# Varying a nanobody against a STAS-like domain

The target was a STAS-like domain-containing protein from Bacteroidaceae.

Target sequence: MVTVKIKDVLNGRNYPEGGTMLFSIIKDAMNSNQTVSIDMEDVDSFPTMFMNTSFGSLIDLFGLDTTKQALRFQNIKKAQIERIRKYFNDYKSLID

Starting nanobody, numbered sequentially along the chain: QVQLVESGGGLVQAGGSLRLSCAASGSGGSSQAMGWYRQAPGKQRELVAAITGPKKIEYADSVKGRFTISRDNAKNTVYLQMNSLKPGDTAVYYCNLEGIFEGILIEYWGQGTQVTVSS

Computed backbone of the complex, before any changes:
Amino acid sequence: MVTVKIKDVLNGRNYPEGGTMLFSIIKDAMNSNQTVSIDMEDVDSFPTMFMNTSFGSLIDLFGLDTTKQALRFQNIKKAQIERIRKYFNDYKSLID
Amino acid sequence: QVQLVESGGGLVQAGGSLRLSCAASGSGGSSQAMGWYRQAPGKQRELVAAITGPKKIEYADSVKGRFTISRDNAKNTVYLQMNSLKPGDTAVYYCNLEGIFEGILIEYWGQGTQVTVSS
């Protein structure tokens, strides 16, 4: 299992840069048959642009179900859970 | 929100036993797997034991036959009975709860409890 802190991914990076870095970290872990624990500690904003360049790119590469099953979230607020759920549901609608 | 509180760690001589407890409070979602991980200094956190379903229990090869995981669903508590302890079992032991909340896998971790096994 690989753990990644989103605040560290975004430190000194804009959302597209952070999203691309997160994509690379998760892609490498998934190619090594590892799950990823995403630590949301001290993360205030989780915009669609960040999710497009990270989760969206992973879904394009591995598919929605495989991506969802590789990810675990910790230190996450209810509002953030709802945004991520909505993102995955909206993405599913786009690829159907 | 889920909070996990571990207890039962401590110092024990090799060959001894400890029983860890982890009480979960709050809502963890619609499906819940509970288990124990451990982390020694400078090492990665590793699975020790997990209950992932009514009849699905996993153990790390290094603890099979010595450790037993159990669960009290009424108390939302998981236990780890650790027998025949070895110095190599020295680590911080973390309780883990994994649930599905609105289709998303959510992980909860306790603060950890130290287990030290002296030779």

All structures and binding outcomes here were computed, and none was measured.

## The CDR3 loop at the target's helix

The first variant carried F101G in the nanobody's CDR3 loop, where the phenylalanine had rested against the target's I81. In the model, this appeared to impair binding severely relative to the starting design. No reliable bound arrangement emerged. Glycine has no side chain to cover I81 and makes a backbone more flexible, and either effect could have unsettled the loop.

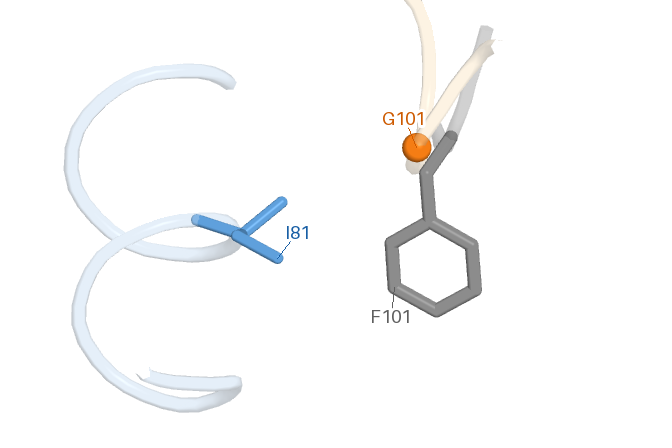
F101G beside the target's I81, with the old side chain in gray, the new one in orange and target residues in blue. Each close-up shows one of several predicted models, with close polar atoms joined by dashes; the text follows the consensus of the predictions, so the two can differ.

Next came E102N. The glutamate had lain against the target's R85 and formed a salt bridge with it, while sitting near the similarly charged E82. Applied to the incumbent (the best design so far, still the starting one), the mutation was predicted to disfavor binding strongly. The complex could not be modeled with confidence. Asparagine is shorter and carries its polar group closer to the backbone, so it may have been less able to lie along R85.

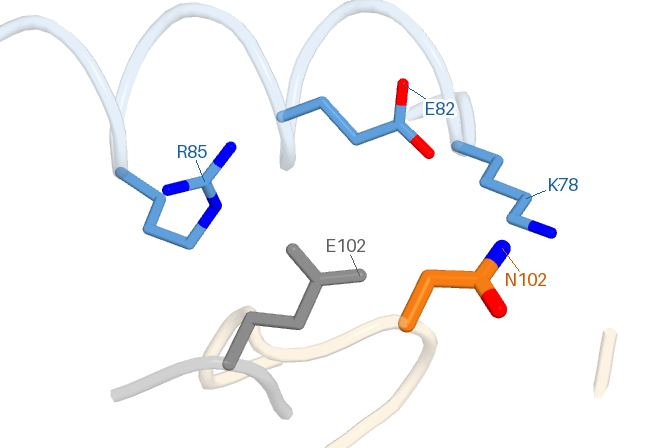
E102N overlaid on the incumbent's pose, with the target's K78, E82 and R85.

E102P/G103R replaced the same glutamate along with its neighbor, a glycine that only grazed the target's K68. With both installed, the nanobody was expected to be a far inferior binder, and its placement was uncertain. Proline restricts the backbone, while arginine adds bulk and positive charge near the target's K68 and R85. Either could have been responsible.

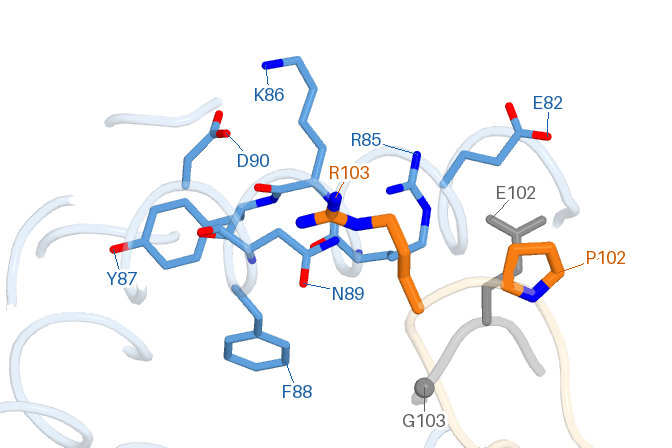
E102P/G103R overlaid on the incumbent's pose, with target residues including E82, R85 and F88.

F101Y added a hydroxyl to the ring that touched the target's I81. This appeared to leave predicted binding about the same, so the incumbent stayed. Tyrosine met I81 just as phenylalanine had, suggesting that the hydroxyl was accommodated but contributed little.

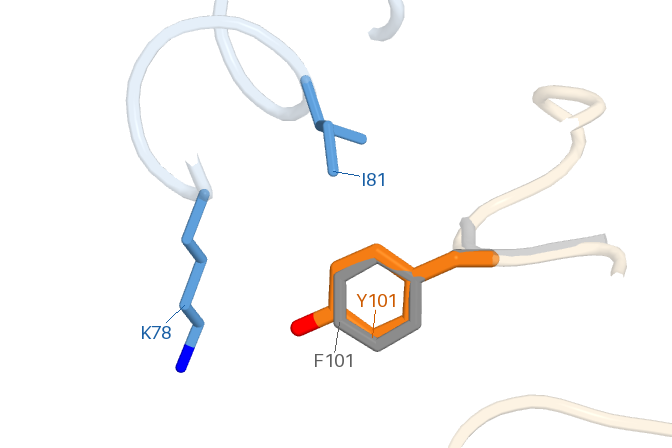
F101Y with the target's K78 and I81.

E102R/G103H reversed the charge of the residue paired with the target's R85 and put a ring on the glycine near the target's K68. The pair was computed to disfavor binding heavily, and it yielded no trustworthy pose. An arginine at 102 might pair with the target's E82, but it would also face repulsion from R85. The histidine's share in the result could not be separated out.

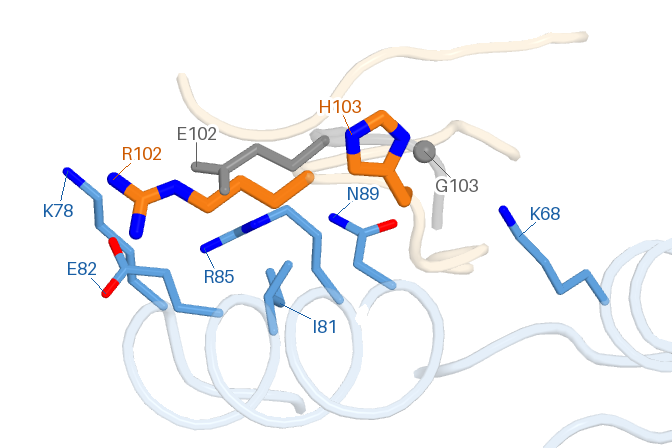
E102R/G103H overlaid on the incumbent's pose, with target residues including K68, E82 and R85.

## Between the target's strand and helix

L105E changed a leucine that leaned on the target's R72 and made a backbone-to-backbone hydrogen bond with F73, both in a β-strand. The resulting nanobody was predicted to be a much poorer binder, with no dependable position on the target. A glutamate beside an arginine might look attractive, but this spot probably needed a nonpolar surface against the hydrocarbon stem of R72. Glutamate is also less inclined than leucine to adopt a strand conformation.

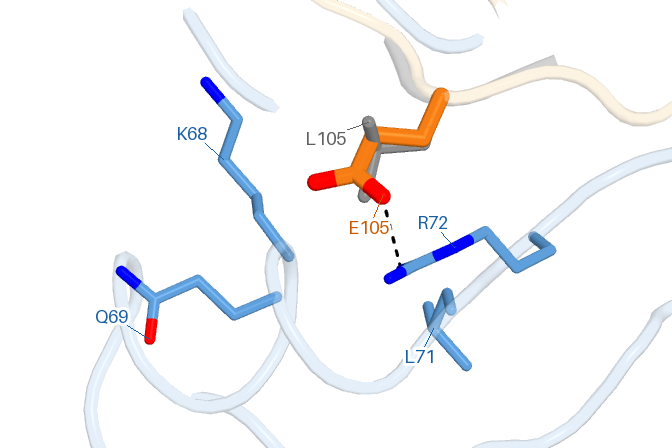
L105E with the target's K68, Q69, L71 and R72.

I104L/L105I swapped two neighboring isomers. I104 had touched the target's F73, R85 and F88, while L105 held the R72 contact and the backbone bond to F73. The modeled swap appeared to enhance binding, and this variant became the incumbent.

L104 kept F73 and F88 but exchanged R85 for the target's I81 and I84, a more thoroughly hydrophobic setting. I105 preserved its predecessor's contacts, and the binder's E102 now reached I81 too. Leucine may have fitted better between strand and helix, and β-branched isoleucine may have steadied the strand pairing, but neither mutation was tested alone.

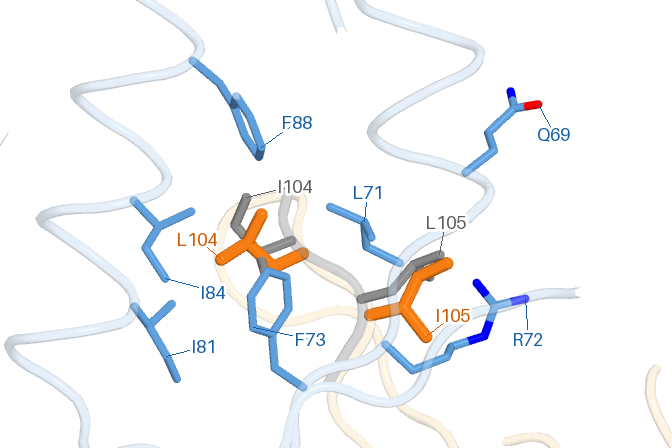
I104L/L105I with target residues including R72, F73, I81, I84 and F88.

E102Y/L104R altered both the glutamate lying against the target's I81 and R85 and the leucine nestled among F73, I81, I84 and F88. On the new incumbent, the combination was predicted to disfavor binding sharply. No convincing complex was obtained. Placing a charged arginine in such an oily patch was a plausible cause, although the tyrosine may also have mattered.

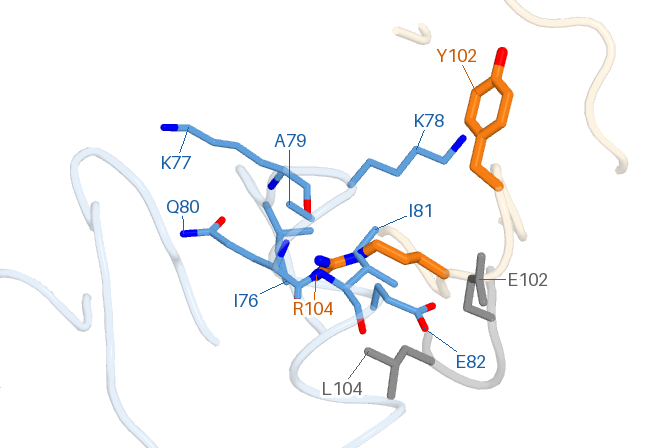
E102Y/L104R overlaid on the incumbent's pose, with target residues including I76, K78, I81 and E82.

E102H/I105W put rings in place of the glutamate at the target's R85 and the isoleucine at its R72. With these mutations, the nanobody was expected to be a far weaker binder, and the prediction did not settle on a pose. Tryptophan may have been too bulky beside the paired backbones, or histidine a poor fit against the helix.

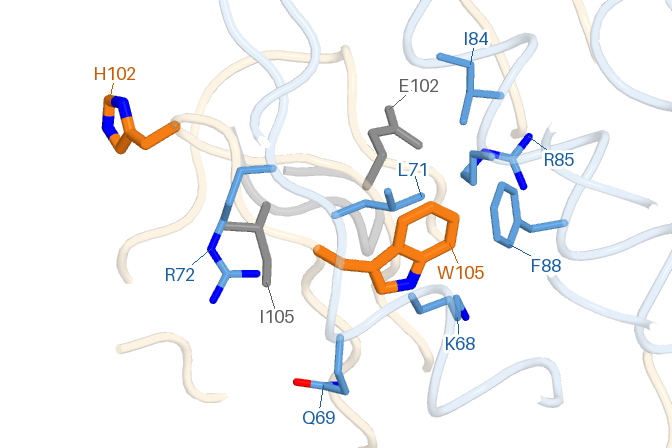
E102H/I105W with target residues including Q69, R72, R85 and F88.

## The helix face around I81

E102L removed the charge from the residue that touched the target's I81, formed the salt bridge with R85 and sat near E82. Modeled binding appeared essentially unaffected, and the incumbent was retained. Leucine packed against all of those residues, including E82.

The salt bridge was therefore dispensable, at least in this background. Extra nonpolar contact and relief from E82's repulsion may have offset its loss. Taken with the asparagine variant, this suggested that enough nonpolar length to lie along the helix mattered at 102.

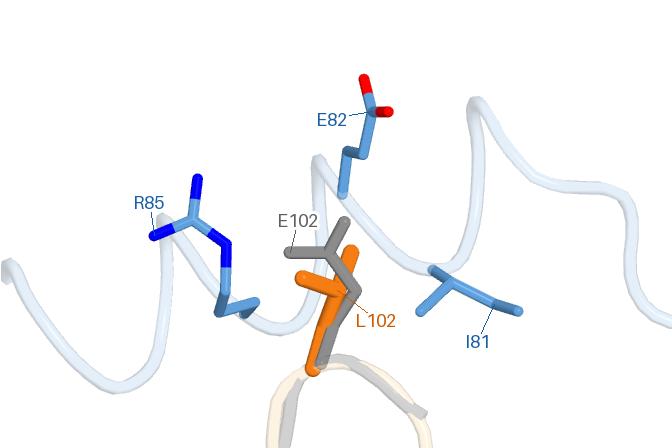
E102L with the target's I81, E82 and R85.

F101I traded the aromatic ring on the target's I81 for a branched aliphatic group. This was predicted to favor binding, and it joined I104L/L105I in the incumbent. Isoleucine still touched I81, and the starting design's contact between framework Y37 and the target's M1 reappeared. A more compact hydrophobic residue may have let the nanobody seat itself better.

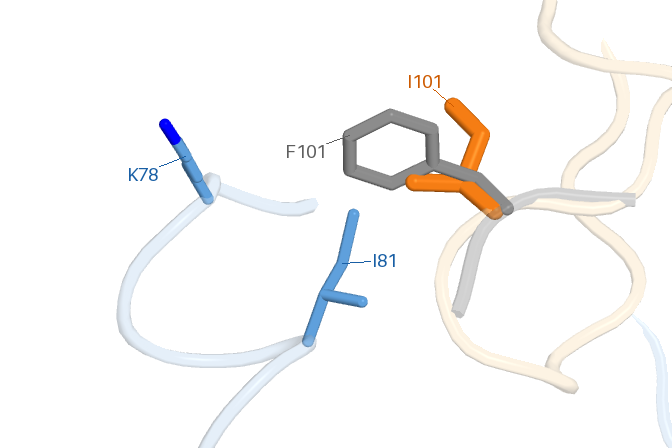
F101I with the target's K78 and I81.

I101S then put a small polar residue in place of that isoleucine on the target's I81. The variant was expected to be an inferior binder and was set aside. Serine still reached I81 but presumably covered less of it. Together, the substitutions so far pointed to a need for hydrophobic bulk at 101, with no requirement for a ring.

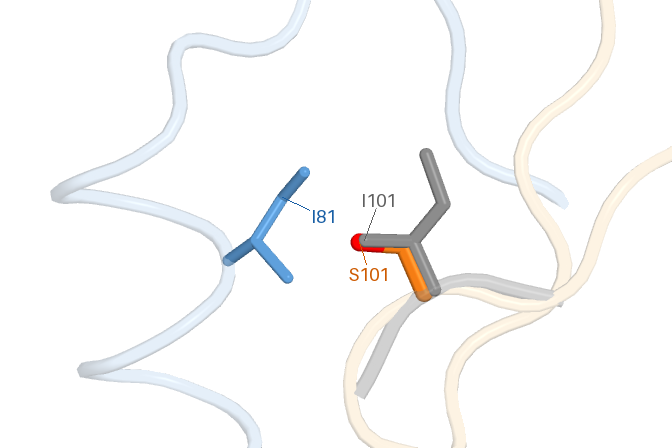
I101S with the target's I81.

## Around the strand at R72

E98W/G103L replaced a glutamate that formed a salt bridge with the target's R72, plus the glycine at the fringe of the target's K68. In the model, binding appeared to stay about level, and neither mutation was carried forward.

W98 lay against R72 and L103 against the target's R85. Meanwhile, the binder's N96 gained a hydrogen bond to R72, and its E107 gained a salt bridge to the same arginine. These new partners may have compensated for the missing glutamate. The variant also showed that position 103 did not have to be glycine.

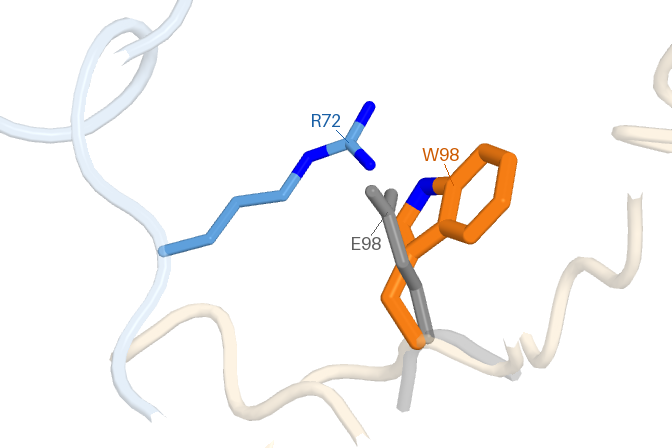
E98W with the target's R72.

E107Q neutralized a residue that hydrogen-bonded to the target's S37, packed against R72 and paired its backbone with F73. The mutation was computed to favor binding and was adopted into the incumbent. Glutamine kept all the same contacts, so they did not explain the gain. One possibility is that a neutral amide cost less to shield from water than a carboxylate, while preserving the same reach.

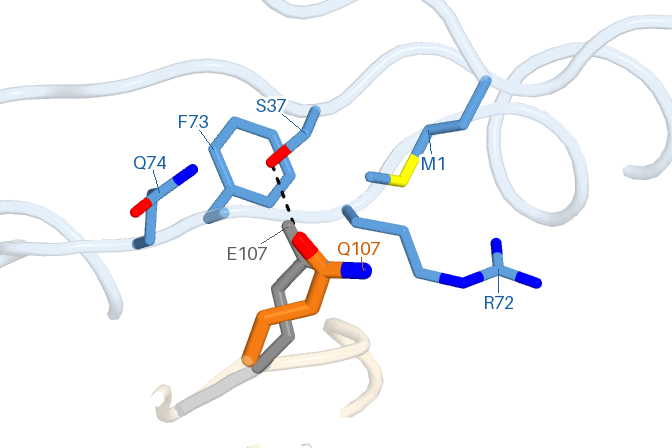
E107Q with the target's M1, S37, R72, F73 and Q74.

I101L/Q107H changed the isoleucine on the target's I81 and the glutamine that engaged its S37, R72 and F73. With the pair installed, the nanobody was predicted to be a far inferior binder. Yet both new residues kept their predecessors' partners, and the binder's E98 added packing against R72. The contacts offered no explanation for the drop, which could not be assigned to either mutation.

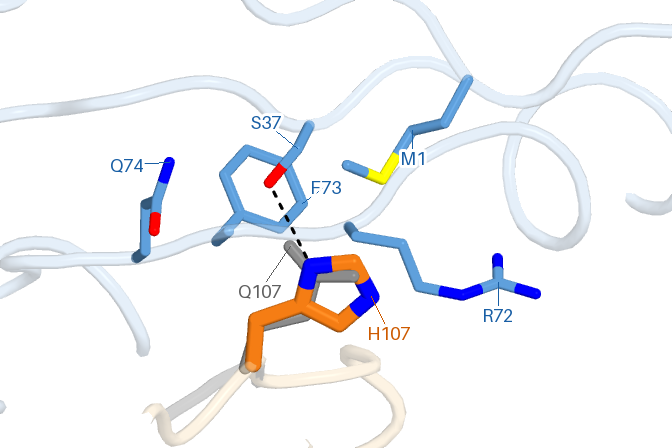
Q107H with the target's M1, S37, R72, F73 and Q74.

## The patch at F73 and F88

E102W/L104Y introduced large aromatics in place of the glutamate at the target's I81 and R85 and the leucine among its F73, I81, I84 and F88. As modeled, this appeared to impair binding greatly, leaving the incumbent in place.

W102 spread across the target's K78, I81, E82 and R85. Y104 kept F88 but lost F73, I81 and I84, touching K68 and R85 instead. Tyrosine may have been too large or too polar for the site that leucine occupied, though a contribution from the tryptophan could not be excluded.

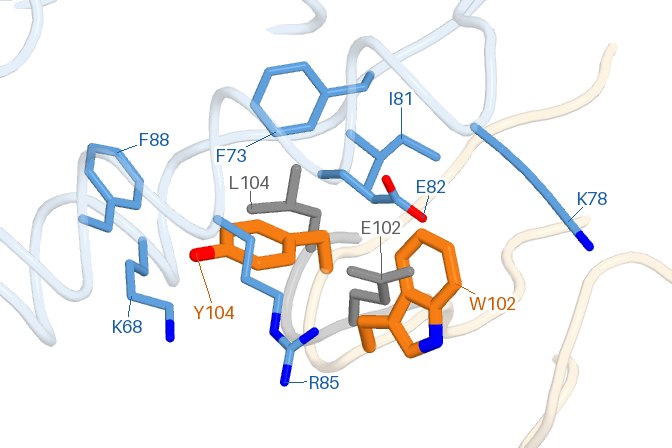
E102W/L104Y with target residues including K68, F73, I81, R85 and F88.

## The interface as a whole

The best design carried F101I/I104L/L105I/E107Q. It was predicted to bind far better than the starting nanobody, with a confidently modeled interface.

Final sequence: QVQLVESGGGLVQAGGSLRLSCAASGSGGSSQAMGWYRQAPGKQRELVAAITGPKKIEYADSVKGRFTISRDNAKNTVYLQMNSLKPGDTAVYYCNLEGIIEGLIIQYWGQGTQVTVSS

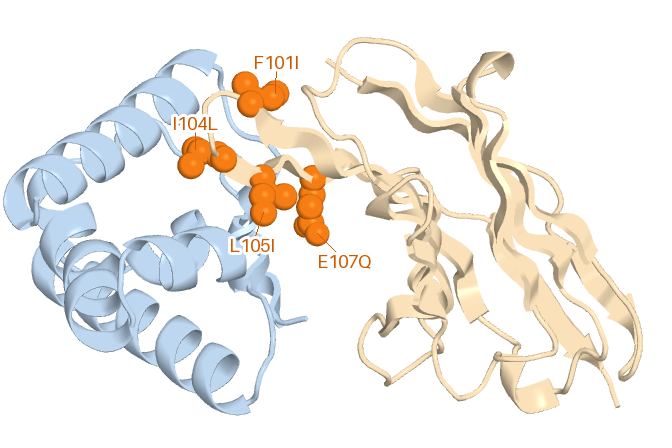
The final complex, with the target in pale blue, the binder in pale orange and the mutated side chains as orange spheres.

For this target, the predictions favored a CDR3 that paired its backbone with the target's F73 through positions 105 and 107 while presenting medium-sized aliphatic side chains. The preferred set was isoleucine at 101 against the target's I81, leucine at 104 among F73, I81, I84 and F88, and isoleucine at 105 against R72. The binder's I106 on the target's I76 and I81, and its framework Y37 and W109 on M1, completed the surface but were never varied.

Among the polar positions, the predictions preferred neutral glutamine to glutamate at 107, beside the target's S37. Glutamate or leucine served at 102, and the salt bridge from E98 to the target's R72 was replaceable in a variant that gave R72 other partners.

The predictions argued against glycine or serine at 101, asparagine at 102 and glutamate at 105. Arginine or tyrosine at 104, tryptophan at 105, and proline, arginine or aromatic rings at 102 also looked risky, though these were seen only in double mutants.